The binder covers a largely hydrophobic surface of large ribosomal subunit protein uL23, where phenylalanine, leucine and isoleucine side chains lie beside acidic residues and exposed backbone groups.

Target sequence: MDAFDVIKTPIVSEKTMKLIEEENRLVFYVERKATKEDIKEAIKQLFNAEVAEVNTNITPKGQKKAYIKLKDEYNAGEVAASLGIY

Starting minibinder, 89 residues: DEDLSEEEVEEATEELLEEIEEVIGSEESESAKLAKVPKLLMKFLEKNGKKAAIKAAKKVAKKVKSNKVVIALYQFHVYVRGLIEEENQ

Structure prediction before any mutation:
């Protein structure tokens, strides 16, 4: 599955900004059919970053959210800055 | 109809890749390079249409070596997908 189709949009809020700064964790809407492995590979291709952990849930509207913790060698704040979130 | 043939899309995509690689290889600052990329992408969208732009962004992203340019292509892809979704509402 193409990385651009897996990682649909970043989720930007005060809460997600705290996750970036405090937990090294990014939040995206992702393709509902995407597995955690698909998400890890997509993050590597898009941001050249290795993933430590992926947690997902389905919102009431049927959108899949992914909470993506990067390995300590990588900085979620730098990825967010590249996306223009910061 | 505004849809291009597969050959036309492939040719336009190769031209876009060449333009982007020329920007990446220039002697300009990183911020100047990153300012030019969105302009090239918007020109591509206007000339070739939304379907071609989606396809080209994915193909170019697999070939470029600059992580910041890949992120710019991703953001462009998100933007164009949004336009398609608005059109379908």
């Amino acid at each position: 599955m193409d990385a651009f189709d897996v990682i649909k949009t970043p989720i930007v809020s005060e809460k997600t900004m705290k996750l970036i700064e405090e937990e090294n964790r990014l939040v995206f809407y992702v393709e509902r059919k995407a597995t955690k492995e698909d998400i890890k590979e997509a993050i590597k291709q898009l941001f050249n970053a290795e993933v430590a952990e992926v947690n997902t849930n389905i919102t009431p509207k049927g959108q899949k959210k992914a909470y993506i913790k990067l390995k300590d060698e990588y900085n979620a704040g730098e990825v967010a800055a590249s996306l223009g979130i910061y | 109809d505004e849809d291009l043939s597969e050959e036309e899309v492939e040719e336009a995509t190769e031209e876009l890749l060449e333009e982007i690689e020329e920007v990446i290889g220039s002697e300009e600052s990183e911020s100047a390079k990153l300012a030019k990329v969105p302009k090239l992408l918007m020109k591509f969208l206007e000339k070739n249409g939304k379907k071609a732009a989606i396809k080209a962004a994915k193909k170019v992203a697999k070939k470029v070596k600059s992580n910041k340019v890949v992120i710019a292509l991703y953001q462009f892809h998100v933007y164009v997908r949004g336009l398609i979704e608005e059109e379908n509402q």

The binder meets this surface with its third and fourth helices, and every replacement below is in the binder. All structures and outcomes are computed predictions, with nothing measured in a laboratory.

## Trial 1

Binder Tyr74 lies against target Phe4, Ile7, Leu46 and Leu83 and hydrogen-bonds to Ile7's backbone. Binder Gln75 bonds to target Leu83's backbone, while Ala57 grazes target Phe4. What follows from Ala57 to Leu, Tyr74 to Gln and Gln75 to Lys?

Prediction: The set is expected to reduce affinity greatly, leaving no reliable pose. Losing the aromatic ring may be responsible, though no replacement is isolated.

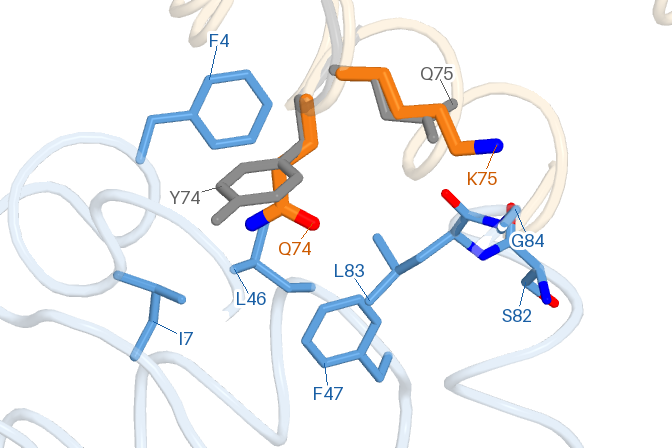
Tyr74 to Gln and Gln75 to Lys, overlaid on the earlier pose near target Phe4 and Leu83, with old side chains gray, new ones orange and target residues blue. Dashes in these pictures mark polar contacts in a single prediction; the text goes by what most predictions agree on, which may be fewer bonds.

## Trial 2

Binder Asn67 lightly touches target Leu46, Phe47 and Asn48. What if Asn67 to Leu accompanies Tyr74 to Ile and Gln75 to Thr?

Prediction: Severe destabilization is predicted, and the binder's placement becomes uncertain. Isoleucine, although hydrophobic, probably cannot span the patch that tyrosine covers.

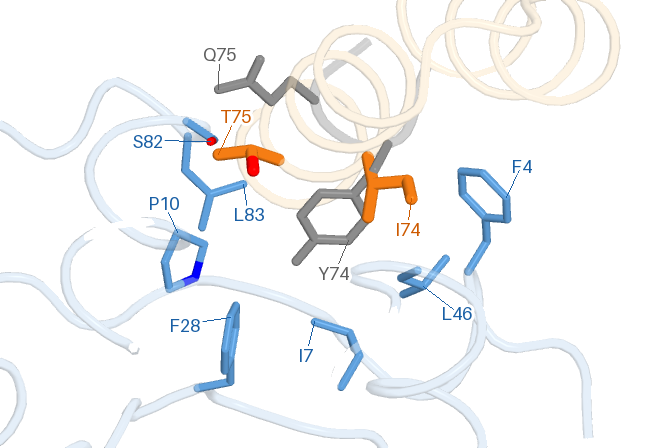
Tyr74 to Ile and Gln75 to Thr near target Ile7 and Leu83.

## Trial 3

Binder His77 rests on target Phe4. How does His77 to Arg fare?

Prediction: This alone is expected to reduce affinity sharply, with no dependable pose. A compact ring may suit Phe4 better than a long, charged chain.

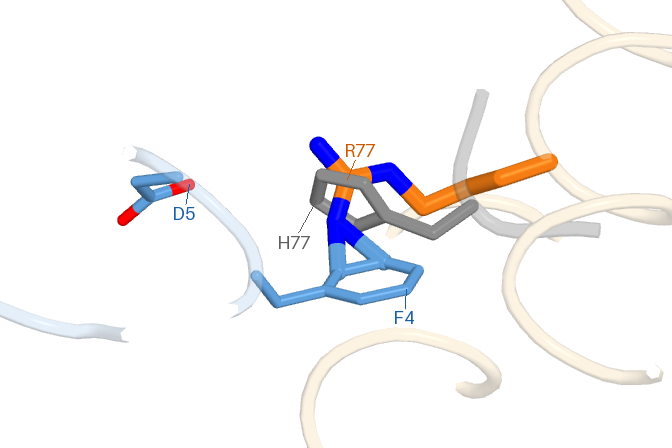
His77 to Arg beside target Phe4 and Asp5.

## Trial 4

Binder Tyr74 covers the hydrophobic patch around target Ile7. What does Tyr74 to Trp do?

Prediction: Expected affinity is about unchanged, so the starting design stays. Tryptophan keeps the backbone bond and reaches target Phe28 and Phe47, but binder Ile71 loses target Ser82, perhaps offsetting the gain.

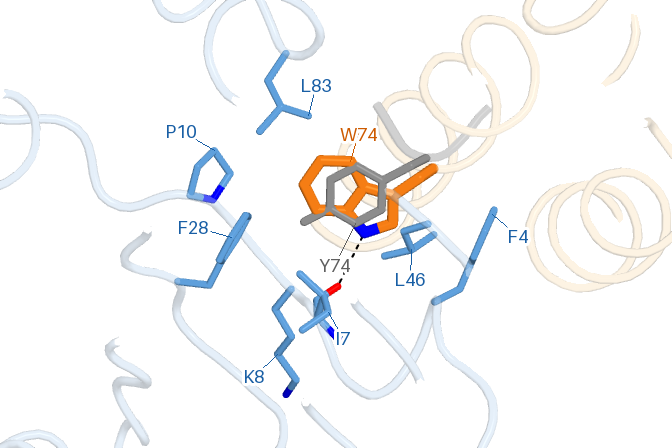
Tyr74 to Trp among target Phe4, Ile7 and Phe28.

## Trial 5

Binder Ser31 has no steady target contact, and Asn67 only skims the surface near target Asn48. What about Ser31 to Ala, Asn67 to Gln and Tyr74 to Trp?

Prediction: Together they are predicted to stabilize the complex, giving the best design so far. Gln67 hydrogen-bonds to the backbones of target Gln45 and Leu46 and lies against Asn48. Since tryptophan alone is neutral, glutamine's longer reach is a plausible, unproven explanation.

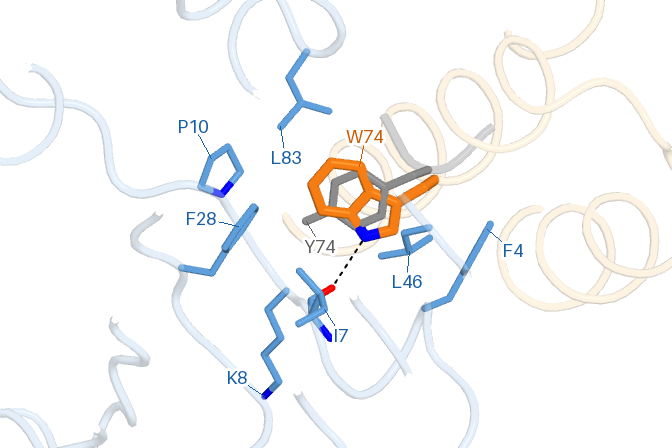
Tyr74 to Trp near target Phe28, Leu46 and Leu83.

## Trial 6

Binder Ile71 touches target Phe47, between the contacts just made by Gln67 and Trp74. What comes of Gln67 to Pro, Ile71 to Arg and Trp74 to Arg?

Prediction: Affinity is expected to fall steeply, and no trustworthy pose emerges. Charge in the hydrophobic patch and the loss of glutamine's bonds could both contribute.

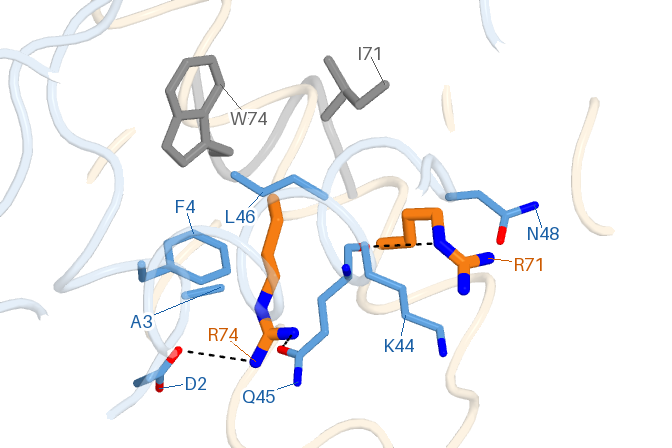
Trp74 to Arg and Ile71 to Arg near target Phe4 and Leu46.

## Trial 7

Binder Lys58 contacts target Asp2 and Phe4 and forms a salt bridge with Asp5; binder Ile71 and His77 touch target phenylalanines. How do Lys58 to Arg, Ile71 to Glu and His77 to Leu fare?

Prediction: They are predicted to destabilize the complex greatly, leaving its arrangement unresolved. A carboxylate beside target Phe47 is one possible cause.

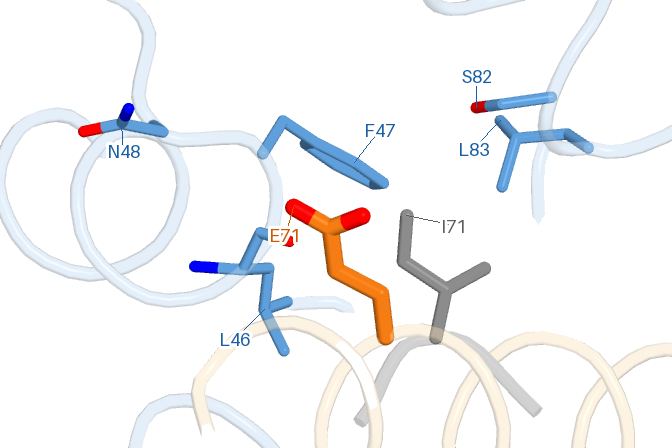
Ile71 to Glu beside target Leu46 and Phe47.

## Trial 8

Binder Ser5, in a loop, and Gly25 and Ile54, in helices, make no lasting target contact. What follows from Ser5 to Thr, Gly25 to Asp and Ile54 to Leu?

Prediction: The trio is expected to enhance affinity and is carried forward. The new residues also stay off the target, so contacts do not explain this.

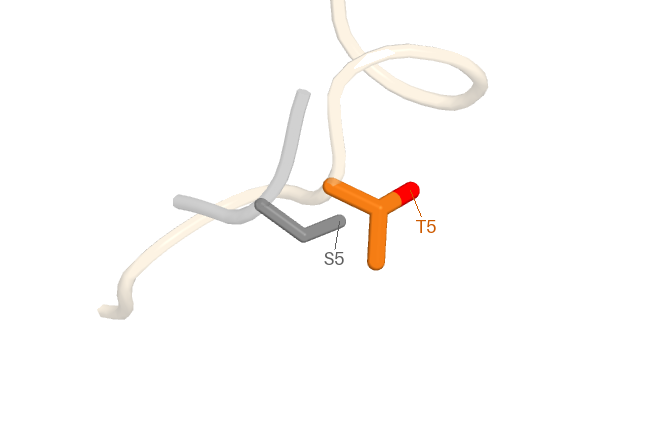
Ser5 to Thr, with no target residue nearby.

## Trial 9

Binder Gln67 now also hydrogen-bonds to target Asn48, Val70 grazes target Phe4 and Leu46, and Trp74 fills the hydrophobic patch. What about Gln67 to Pro, Val70 to Lys and Trp74 to Phe?

Prediction: A large loss of stability is predicted. Pro67 and Lys70 hardly engage, while Phe74 loses target Phe28 and the Ile7 bond. New contacts with target Ser82 apparently cannot compensate.

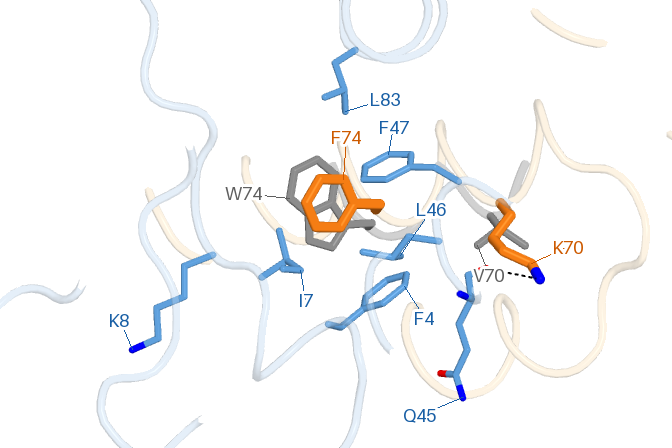
Trp74 to Phe and Val70 to Lys near target Ile7 and Leu46.

## Trial 10

Binder Gln67 bonds to target Gln45, Leu46 and Asn48. What does Gln67 to Pro do alone?

Prediction: It is expected to reduce affinity. Proline merely brushes Asn48, suggesting that the lost bonds matter. The drop is smaller than in trial 9, implicating the other replacements there too.

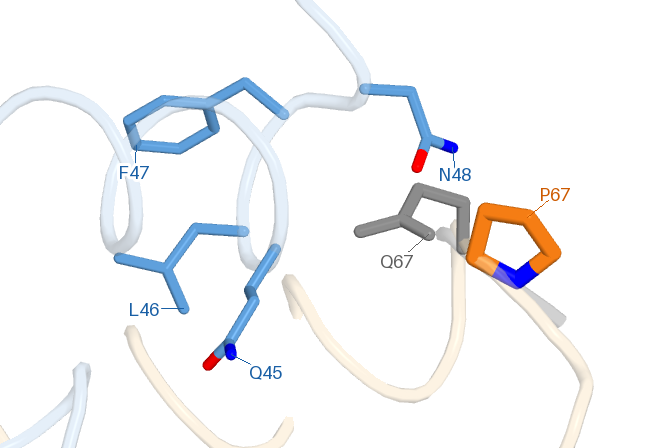
Gln67 to Pro beside target Gln45, Leu46 and Asn48.

## Trial 11

Binder Arg81 lies along target Lys8 and bonds to its backbone; Ala57 and Gln67 keep their earlier contacts. What comes of Ala57 to Lys, Gln67 to Glu and Arg81 to Met?

Prediction: The complex is predicted to be far less stable, without a reliable pose. Neither the glutamate nor the methionine side chain donates hydrogen bonds, which may explain it.

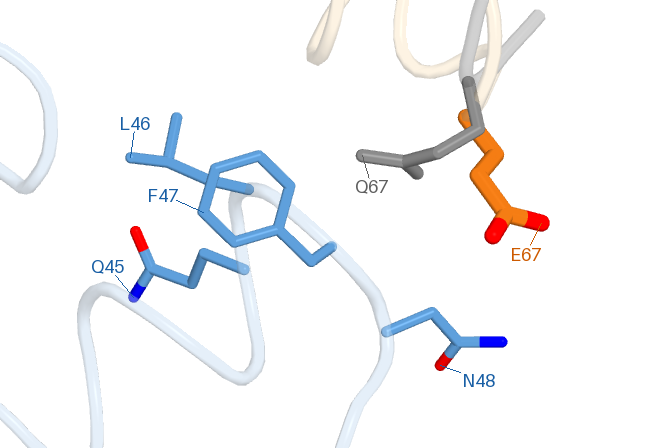
Gln67 to Glu near target Gln45 and Asn48.

## Trial 12

Binder Val78 touches target Thr9, Lys58 pairs with target Asp5, and Ala57 skims target Phe4. How do Ala57 to Leu, Lys58 to Val and Val78 to Gln fare?

Prediction: They are expected to reduce affinity greatly. Gln78 reaches target Lys8 and Ile7's backbone, but the Asp5 salt bridge disappears, Trp74 loses target Phe28, and Arg81 leaves target Lys8. These losses probably dominate.

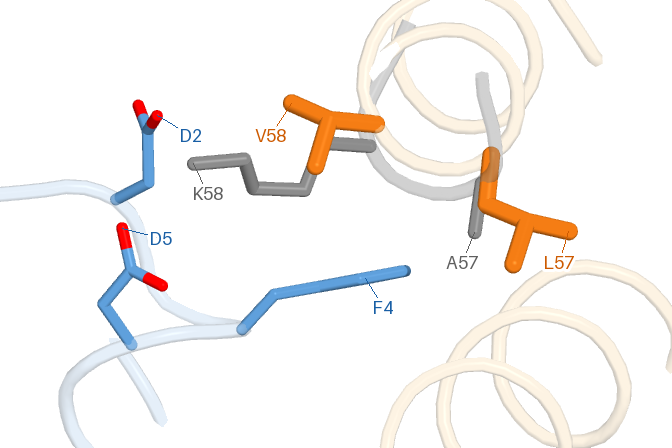
Lys58 to Val and Ala57 to Leu near target Phe4 and Asp5.

## Trial 13

Binder Ala57 and Val70 graze target Phe4, while Arg81 holds target Lys8. What about Ala57 to Leu, Val70 to Met and Arg81 to Tyr?

Prediction: Strong destabilization is predicted. Met70 settles against target Phe4 and Leu46, but Tyr81 finds no steady partner and binder Lys62 loses its salt bridge to target Asp2. Extra packing seems a poor trade for these polar links.

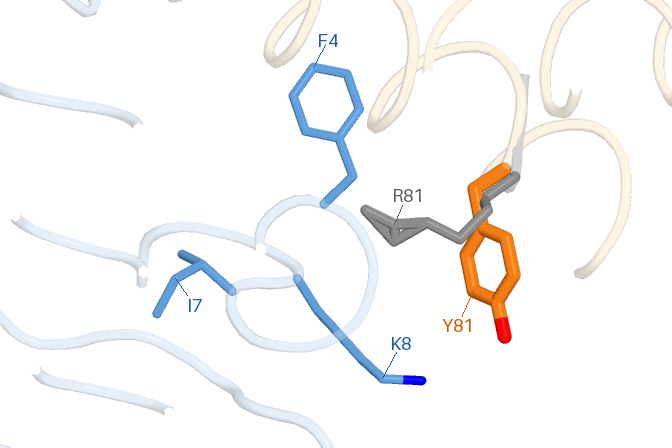
Arg81 to Tyr near target Ile7 and Lys8.

## Trial 14

Binder Ile71, Leu73 and Gln75 contact target Phe47, Phe4 and Leu83, respectively. What follows from Ile71 to Arg, Leu73 to Phe and Gln75 to Arg?

Prediction: The combination is expected to reduce affinity. Those partners remain, and Arg71 adds hydrogen bonds and a salt bridge to target Glu78, so the contacts leave the decline unexplained.

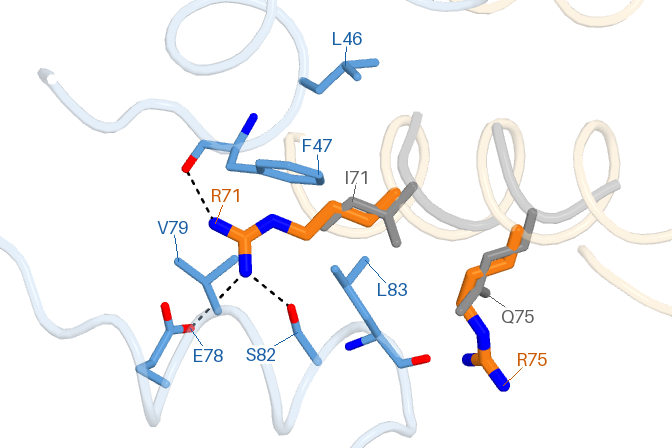
Ile71 to Arg and Gln75 to Arg near target Phe47, Glu78 and Leu83.

## Trial 15

Binder Lys58, Gln67 and Arg81 make polar links around target Asp5, Leu46 and Lys8, respectively. What comes of Lys58 to Pro, Gln67 to Asn and Arg81 to Glu?

Prediction: They are predicted to destabilize the complex severely. Glu81 pairs with target Lys8, but the original polar links vanish. Asparagine seems too short, and proline may disturb the third helix.

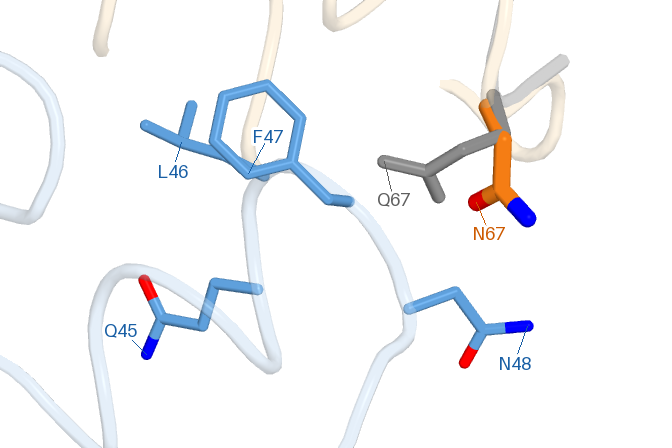
Gln67 to Asn beside target Leu46 and Asn48.

## Trial 16

Binder Ile71 leans on target Phe47. What does Ile71 to Thr do?

Prediction: It is predicted to stabilize the complex and joins the best design so far. Threonine retains that contact and hydrogen-bonds to target Leu46's backbone, the likely source of the gain.

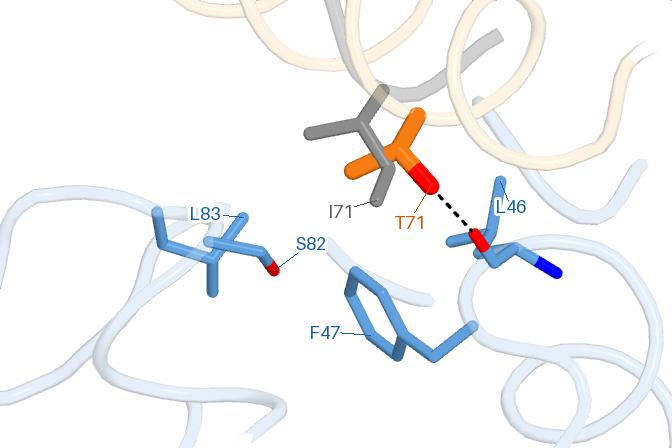
Ile71 to Thr beside target Leu46 and Phe47.

## Trial 17

Binder Glu2, in a loop, and Ala32 and Pro38, in the second helix, lack steady target contacts. How do Glu2 to Pro, Ala32 to Glu and Pro38 to Ala fare?

Prediction: They are expected to enhance affinity and are kept. Contacts offer no explanation, though removing a helical proline might steady the fold.

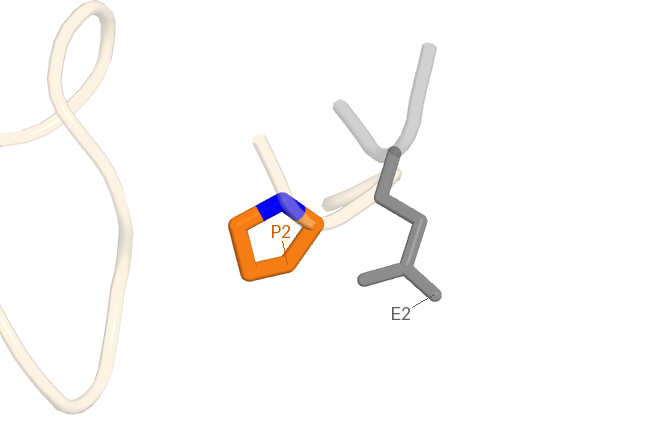
Glu2 to Pro, with no target residue nearby.

## What the target wants

The best design overall comes from trial 17: DPDLTEEEVEEATEELLEEIEEVIDSEESEAEKLAKVAKLLMKFLEKNGKKAALKAAKKVAKKVKSQKVVTALWQFHVYVRGLIEEENQ

It combines the replacements of trials 5, 8, 16 and 17, and its predicted complex is confidently placed and far more stable than the starting one.

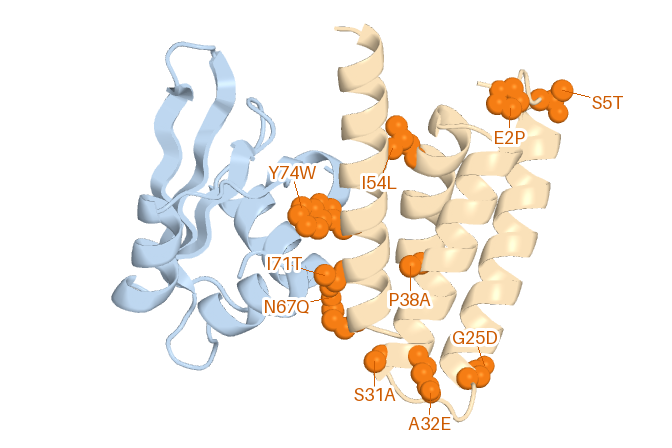
The final complex, with the target pale blue, the binder pale orange and changed side chains as orange spheres.

The predictions favor a large aromatic hydrogen-bond donor, tryptophan or tyrosine, at binder position 74, with Ala61, Leu73 and His77 surrounding target Phe4. Around this core they favor side chains that bond to the target's backbone: Gln67, the compact Thr71, Gln75 and Arg81. Binder Lys58 and Lys62 complement target Asp5 and Asp2.

They disfavor Arg77 and Pro67 in the binder. On the less certain evidence of combined replacements, they also disfavor nonaromatic residues at 74, charge at 71, and giving up Lys58 or Arg81.